# A minibinder against an archaeal acid phosphatase

A tryptophan stood out in this binding site, offering a broad aromatic surface from a strand amid loops and short stretches of helix. It belonged to the target, an acid phosphatase from an unclassified member of Candidatus Bathyarchaeota.

Target sequence, possibly a single domain: MGIRLIILDGDGVLWDHQDLSALSLPFSLIDQDTIVDANGEKVCLIRGIRELLKSLVKQGVIVTLASWNKPEHVTWALQLFRIDRYFRVVEARFHPEKHLMIKSILKRLIDEGVTLGPNEILYVDDRTVHLVNVRKEVGDVHFLQMHVDIKNPLEIVKYLRAQGRRR

Starting binder, 83 residues: FSREALDAIDWFRILAKHYVRTGKEHVLEKMISFMALVISLFPNPDDYKAIYLETIKELNDDERRVMKRVLREGLELYEKKQQ

This is the structural model for those sequences.
Amino acid sequence: MGIRLIILDGDGVLWDHQDLSALSLPFSLIDQDTIVDANGEKVCLIRGIRELLKSLVKQGVIVTLASWNKPEHVTWALQLFRIDRYFRVVEARFHPEKHLMIKSILKRLIDEGVTLGPNEILYVDDRTVHLVNVRKEVGDVHFLQMHVDIKNPLEIVKYLRAQGRRR
Amino acid sequence: FSREALDAIDWFRILAKHYVRTGKEHVLEKMISFMALVISLFPNPDDYKAIYLETIKELNDDERRVMKRVLREGLELYEKKQQ
Repeated sequence: MGIRLIILDGDGVLWDHQDLSALSLPFSLIDQDTIVDANGEKVCLIRGIRELLKSLVKQGVIVTLASWNKPEHVTWALQLFRIDRYFRVVEARFHPEKHLMIKSILKRLIDEGVTLGPNEILYVDDRTVHLVNVRKEVGDVHFLQMHVDIKNPLEIVKYLRAQGRRR
Repeated sequence: FSREALDAIDWFRILAKHYVRTGKEHVLEKMISFMALVISLFPNPDDYKAIYLETIKELNDDERRVMKRVLREGLELYEKKQQ
């Protein structure tokens, strides 16, 4: 077994906005892949995300979110885009310590009877600043930087397939 | 600069421009917390100051004033956490 858990960031990974919490609630859906805030600022789901999430769940990969954002903003976006159902755990907190969010995700999974080693975890973020503390406090997880290591979300599926073939 | 330092530089530039454009205090709060994180990753003053100096090279005067405040308050926040 290769990767069993994926931990996704929100900003720059799921949607194209870099700071969802700067937007004004309420959000409204304009079309399947576009929401707008109270002031007319738009946020688009990144192309390929729906296909990725469906593929991950179909493969039995646990999908989770760790986001430096206000929980309300994240909840609105996930529900309006109708992608909330793919996420087994959502950790959104308005502080920079992503490793603590990831540790919380892992504790929730342990409470649900799922124990994972770092080599079974893929962390995906468009930022690298959090990786140092994640590796110190969680372990040597797989990491892909969105828009640098991969150009589109579906390359994650290819990465998972390659990891599953290393036996 | 390391991959993490380059990422911090890029993100500060984006956030500084965003704060000046919008005036949203949540953005400033995020920047101060982020600076404290960056200082914790690069605690040698030569290193986090180099990140700061590189960041401001592509900023206008208003954005530079924001970054100066962010450095000061980020360092204060970092030092408070060490106590």

Every structure and binding effect described here was predicted by computation, and none was measured.

The binder faced that tryptophan, target W68, and its surroundings mainly with helices 1 and 2. Each variant was built on, and compared with, the best design so far, called the baseline. Edits always refer to binder residues.

## Both ends of the contact surface

H26Y replaced a helix 2 histidine that lay against target S21, A22 and F94 and hydrogen-bonded to the A22 backbone. For binding to the target, the edit was predicted to be harmful. Tyrosine kept the S21 and A22 contacts, including the hydrogen bond, but touched target K70 in place of F94. The longer ring probably fitted less well beside that phenylalanine.

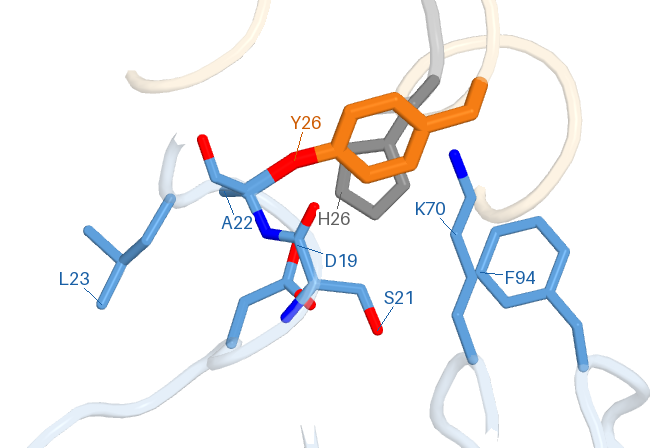
H26Y near target S21, A22, K70 and F94, with the old side chain in gray, the new one in orange and target residues in blue. The close-ups each come from a single predicted structure, whose polar contacts are dashed; the text follows the consensus of the predictions, so the two can differ.

E4K reversed the charge of a helix 1 glutamate that rested on target T128 and V132. Set against the baseline, this variant was a much weaker predicted binder. Lysine only grazed target T128 and V129. Binder D7 and W11 also lost interactions with V129, and binder L37 left target P96, suggesting a disturbance well beyond the edited position.

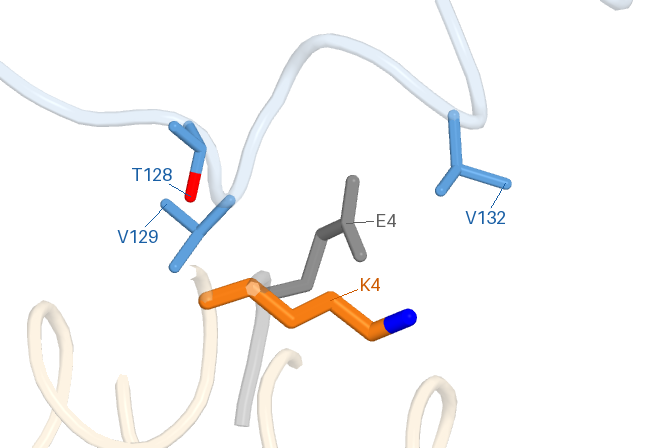
E4K beside target T128, V129 and V132.

## The center, around target W68 and R127

W11D put aspartate in place of the helix 1 tryptophan that packed against target W68, R127 and V129. Introduced into this binder, it was a major setback for predicted binding. No reliable bound arrangement emerged. A small, charged side chain presumably could not cover the aromatic and aliphatic surfaces that the indole ring had bridged.

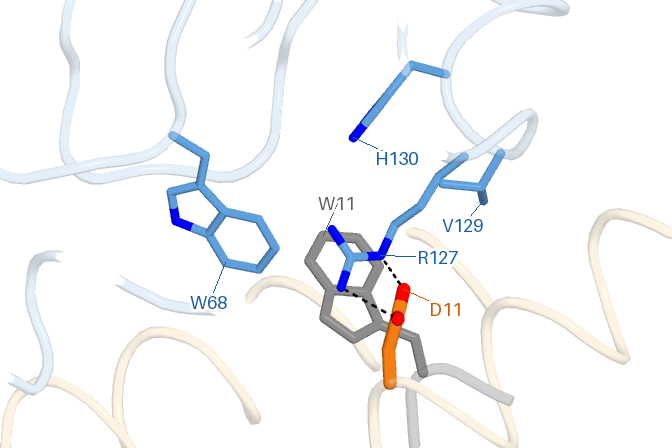
W11D among target W68, R127, V129 and H130.

K30E and F34M changed helix 2 together. Binder K30 had formed a salt bridge with target D19, hydrogen-bonded to the W68 backbone and lain against W68 and F94, while binder F34 touched target W68 and V129. The pair was computed to be very harmful to binding. The complex could not be modelled with confidence, and this variant alone could not apportion the blame.

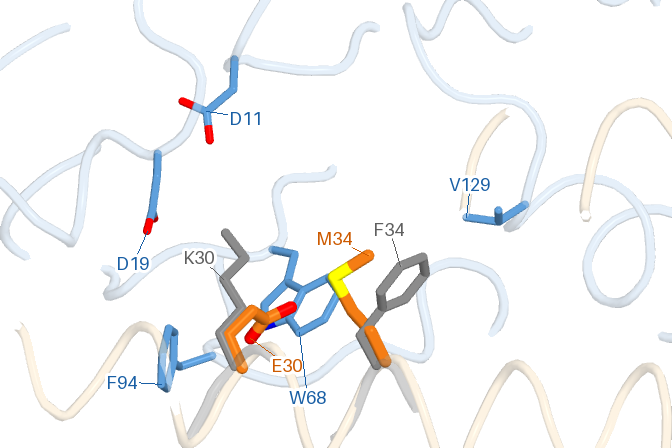
K30E and F34M, laid onto the earlier design's pose, near target D19, W68, F94 and V129.

K30W exchanged that same lysine, with its polar tip and its packing on target W68 and F94, for a large aromatic residue. The variant was predicted to bind far more weakly than the baseline. Its placement on the target was uncertain. Tryptophan suited aromatic neighbors in principle, but it lacked a charge to pair with target D19 and may have been too broad.

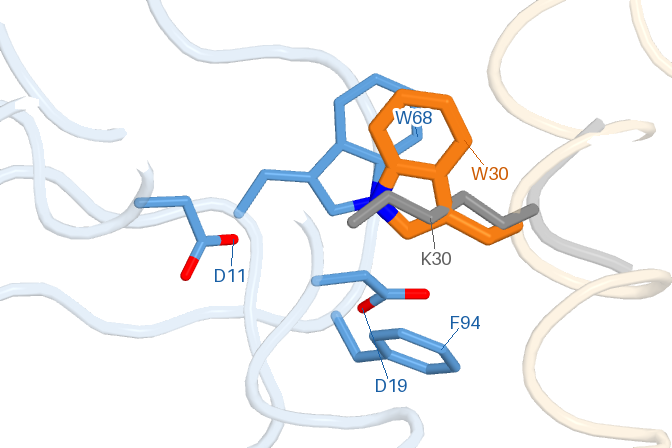
K30W near target D11, D19, W68 and F94.

K30E on its own placed a negative charge where lysine had paired with target D19. It was a severe setback for modelled binding. Again no trustworthy pose was found, plausibly because attraction to D19 had become repulsion. This edit was therefore enough to account for the earlier paired result, leaving the effect of F34M unknown.

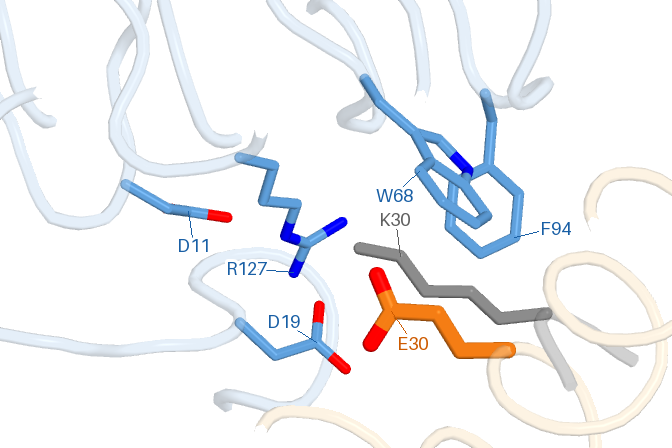
K30E near target D11, D19, W68, F94 and R127.

D10W removed a helix 1 aspartate that formed a salt bridge with target R127. For predicted binding, it was highly detrimental. Tryptophan did lie against R127, but binder D7 lost its hydrogen bond to the target V129 backbone and binder W11 lost contact with V129. The bulky ring may have displaced its neighbors along the helix.

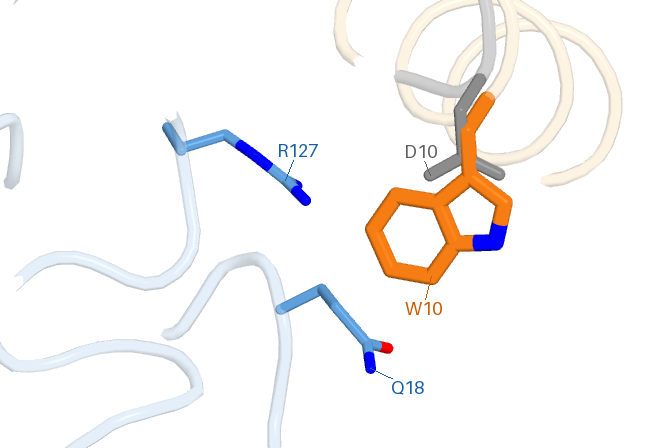
D10W beside target Q18 and R127.

## Along the target's R127–V132 segment

D7H altered a helix 1 aspartate that touched target R127 and V129, formed a salt bridge with R127 and hydrogen-bonded to the T128 and V129 backbone. Compared with the baseline, the variant was a far weaker binder in the prediction. It had no dependable pose. A compact carboxylate is well suited to accepting hydrogen bonds from backbone amides, and a histidine ring probably could not reproduce that geometry.

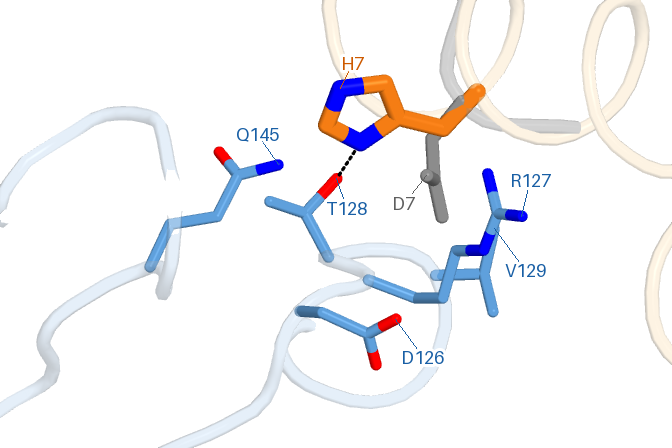
D7H near target D126, R127, T128, V129 and Q145.

L41D put a charge on helix 2 where leucine had packed against target V132. The edit was a large setback for computed binding. Aspartate still touched V132, so the contacts alone did not explain the loss. A likely cost was stripping water from a carboxylate next to a nonpolar valine.

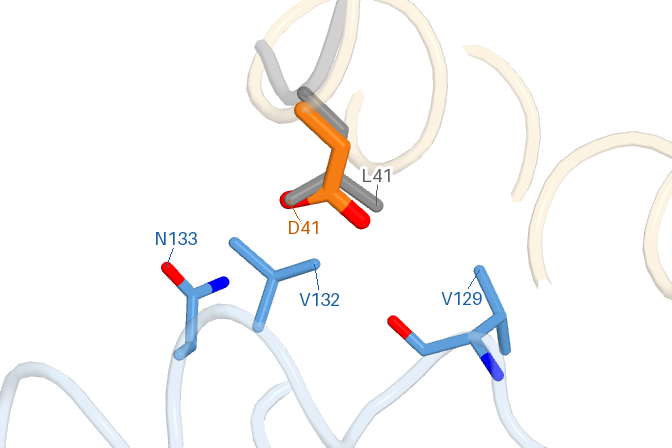
L41D near target V129, V132 and N133.

E4P substituted proline for the glutamate resting on target T128 and V132. For binding to the target, it was predicted to be beneficial, and this variant became the baseline. Proline itself only brushed target T128 and V129, but binder D7 rearranged. It gave up its R127 salt bridge and its V129 contacts, while gaining hydrogen bonds to target T128 and Q145 and, through its own backbone, to R127. Proline is often comfortable in a helix's first turn, and it may have steadied helix 1 in a better position.

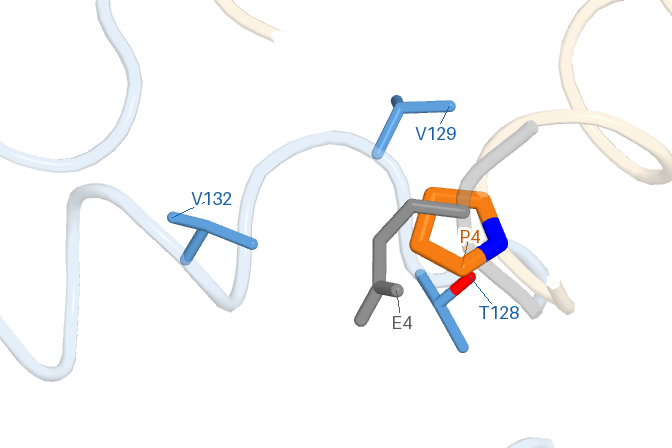
E4P beside target T128, V129 and V132.

P4K and S33T came together, replacing the lightly touching proline and a helix 2 serine that now lay against target W68 and P96. The variant was expected to bind much more weakly than the baseline. Lysine packed on target T128 and V132 and made a backbone hydrogen bond to T128, while threonine kept the serine's partners, so the contacts offered no explanation. The earlier E4K result cast suspicion on lysine, but S33T was never tested alone.

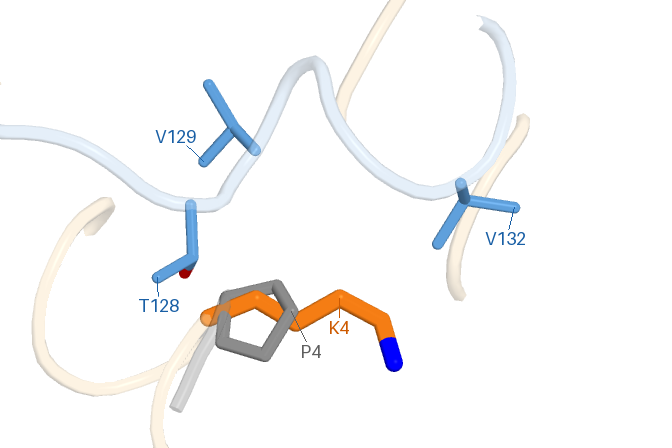
P4K beside target T128, V129 and V132.

## The polar contacts and neighbors of the central patch

K30H replaced the lysine that still linked target D19, W68 and F94. In the proline-containing baseline, this was a major setback for predicted binding. No convincing complex was obtained. Histidine is shorter than lysine and mostly uncharged at neutral pH, so, like tryptophan and glutamate, it probably could not supply a positive charge at the required depth.

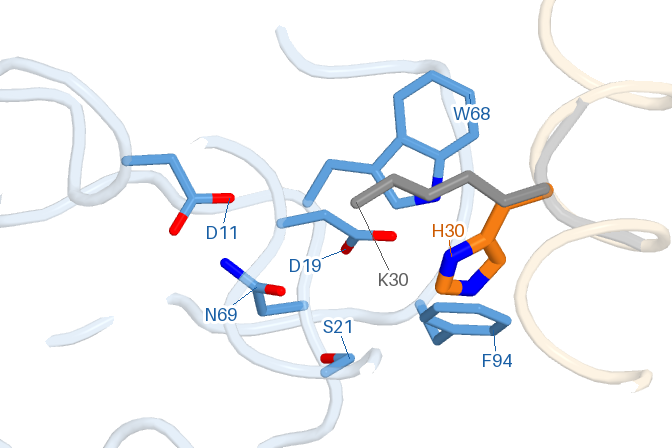
K30H, laid onto the earlier design's pose, near target D19, W68, N69 and F94.

D10S shortened the aspartate paired with target R127 to an uncharged serine. For predicted binding, it was essentially inconsequential, and the baseline was kept. Serine made no persistent target contact, and binder D7 lost its backbone hydrogen bond to R127. The salt bridge thus seemed dispensable, which suggested that D10W had suffered more from added bulk than from lost charge.

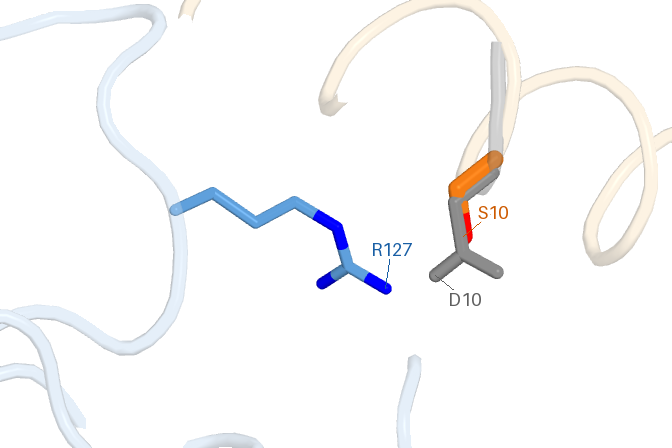
D10S beside target R127.

A8M enlarged a helix 1 alanine that scarcely reached target V129. Set against the baseline, the variant was a weaker predicted binder. Methionine packed on V129, binder W11 gained target Q18, and binder H26 hydrogen-bonded to target D19. However, W11 left target W68, and binder D7 lost its packing and backbone hydrogen bond with R127. Filling this space apparently pushed more valuable contacts out of place.

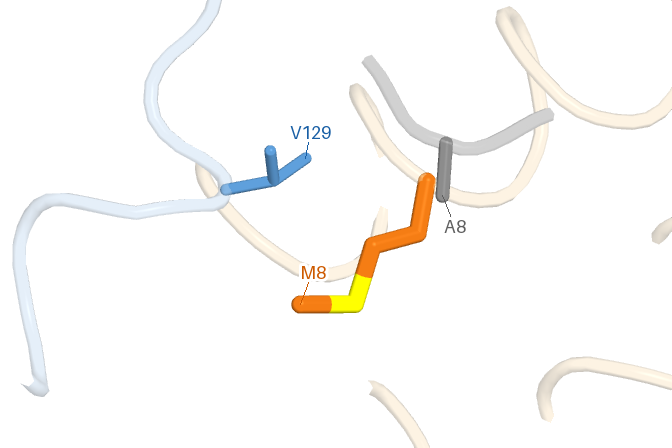
A8M beside target V129.

## The flanks and center of the two-helix face

R3Q changed an arginine near the start of helix 1 that lay against target T128 and Q145. It was a large setback for modelled binding. Glutamine retained T128 but no longer touched Q145. Reach may have mattered, as may charge, since the arginine had paired with target D149 in the starting design.

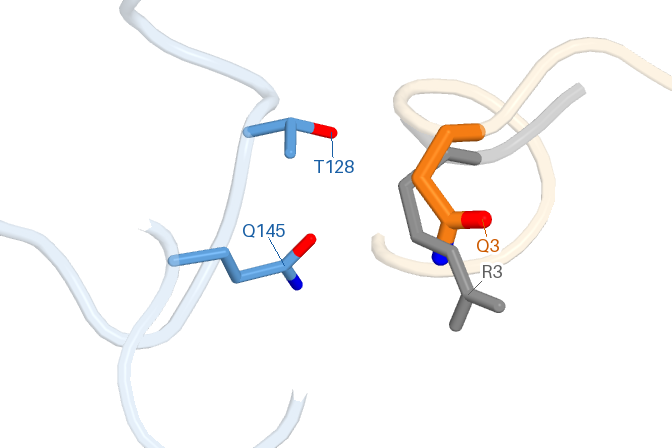
R3Q beside target T128 and Q145.

I14Y and H18R were made together farther along helix 1, where isoleucine touched target Q18 and histidine touched target A22. The pair was predicted to benefit binding, and both edits were carried forward. Tyrosine stayed on Q18, while arginine kept A22 and added a salt bridge to target E41. That new charge pair was a plausible contributor, although neither edit was isolated.

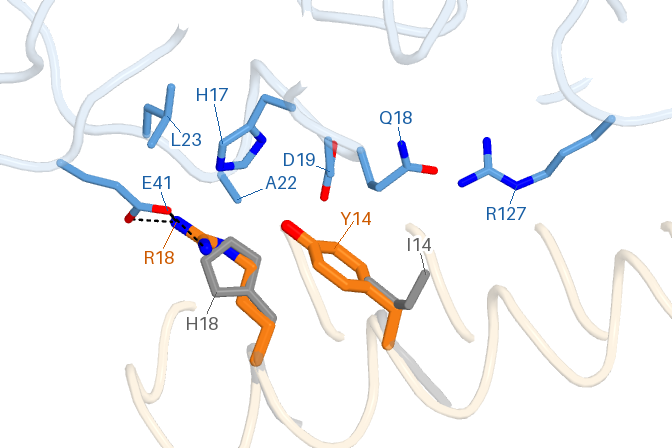
I14Y and H18R near target Q18, D19, A22 and E41.

D7E and K30I combined changes on both helices. The aspartate had touched target R127 and hydrogen-bonded to T128 and Q145, and the lysine had engaged target D19, W68 and F94. The variant was computed to be a far weaker binder than the baseline. Glutamate kept the aspartate's partners and added a hydrogen bond to the target V129 backbone. Isoleucine packed on W68 and F94 but lost the salt bridge and hydrogen bond, and binder L15, V27 and S33 also lost contacts. The other results at position 30 pointed toward K30I, though D7E could not be cleared.

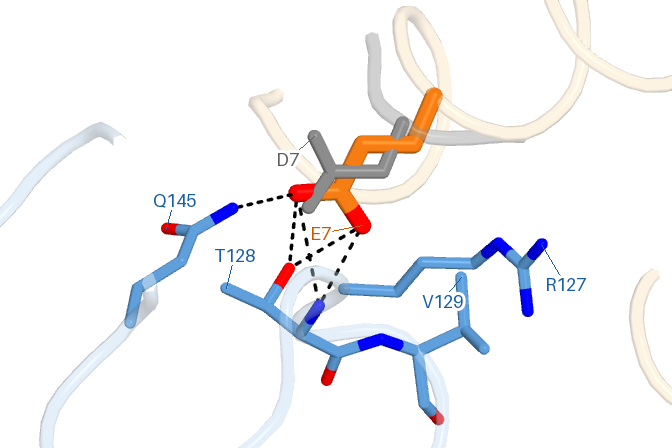
D7E near target R127, T128, V129 and Q145.

F34L trimmed the helix 2 phenylalanine lying against target W68 and V129. Introduced into this binder, it was an improvement for predicted binding and entered the baseline. Leucine touched only W68, while binder W11 regained target V129 and binder P4 settled on target T128. Some packing by binder K30, L37 and L41 was lost. The smaller nonpolar side chain may have let helix 1 seat more closely.

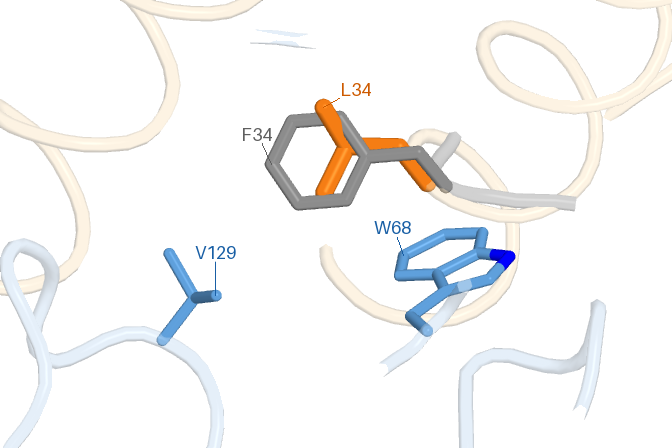
F34L beside target W68 and V129.

## The assembled interface

The best design overall carried E4P, I14Y, H18R and F34L. Its predicted binding was far better than that of the starting binder, and its interface was modelled with confidence.

Final sequence: FSRPALDAIDWFRYLAKRYVRTGKEHVLEKMISLMALVISLFPNPDDYKAIYLETIKELNDDERRVMKRVLREGLELYEKKQQ

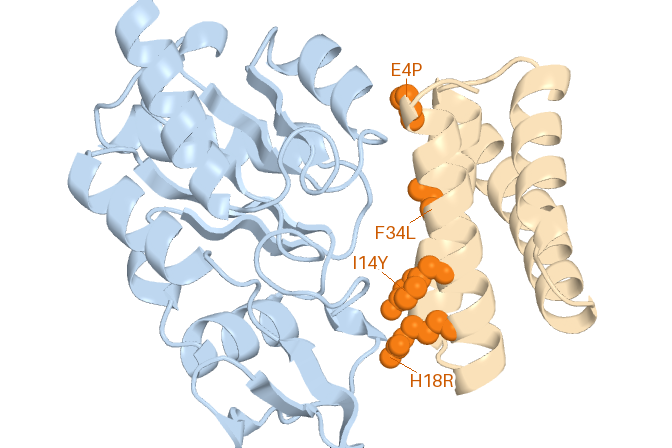
The whole final complex, with the target in pale blue, the binder in pale orange and side chains that differ from the start as orange spheres.

## What this target wants from a binder

The predictions favored a nonpolar center with precisely placed polar groups. Binder W11 supplied a large ring across target W68, R127 and V129. Binder K30 supplied a slender chain along target W68 and F94, with a positive tip for D19. Binder D7 provided a compact hydrogen-bonding group at target T128 and Q145, flanked by the long, basic R3.

Around these, the predictions preferred proline at binder position 4, histidine over tyrosine at 26, and leucine at 34 and 41, against target W68 and V132 respectively. Tyrosine at 14 and arginine at 18, facing target Q18 and E41, were favored as a pair. Position 10 accepted either aspartate or serine.

The changes to avoid, by the same predictions, were added bulk at binder positions 8 and 10, aspartate at 11 or 41, lysine at 4, histidine at 7, glutamine at 3 and loss of the lysine at 30. A new contact was of little value when it came at the expense of those around target W68 and R127–V129.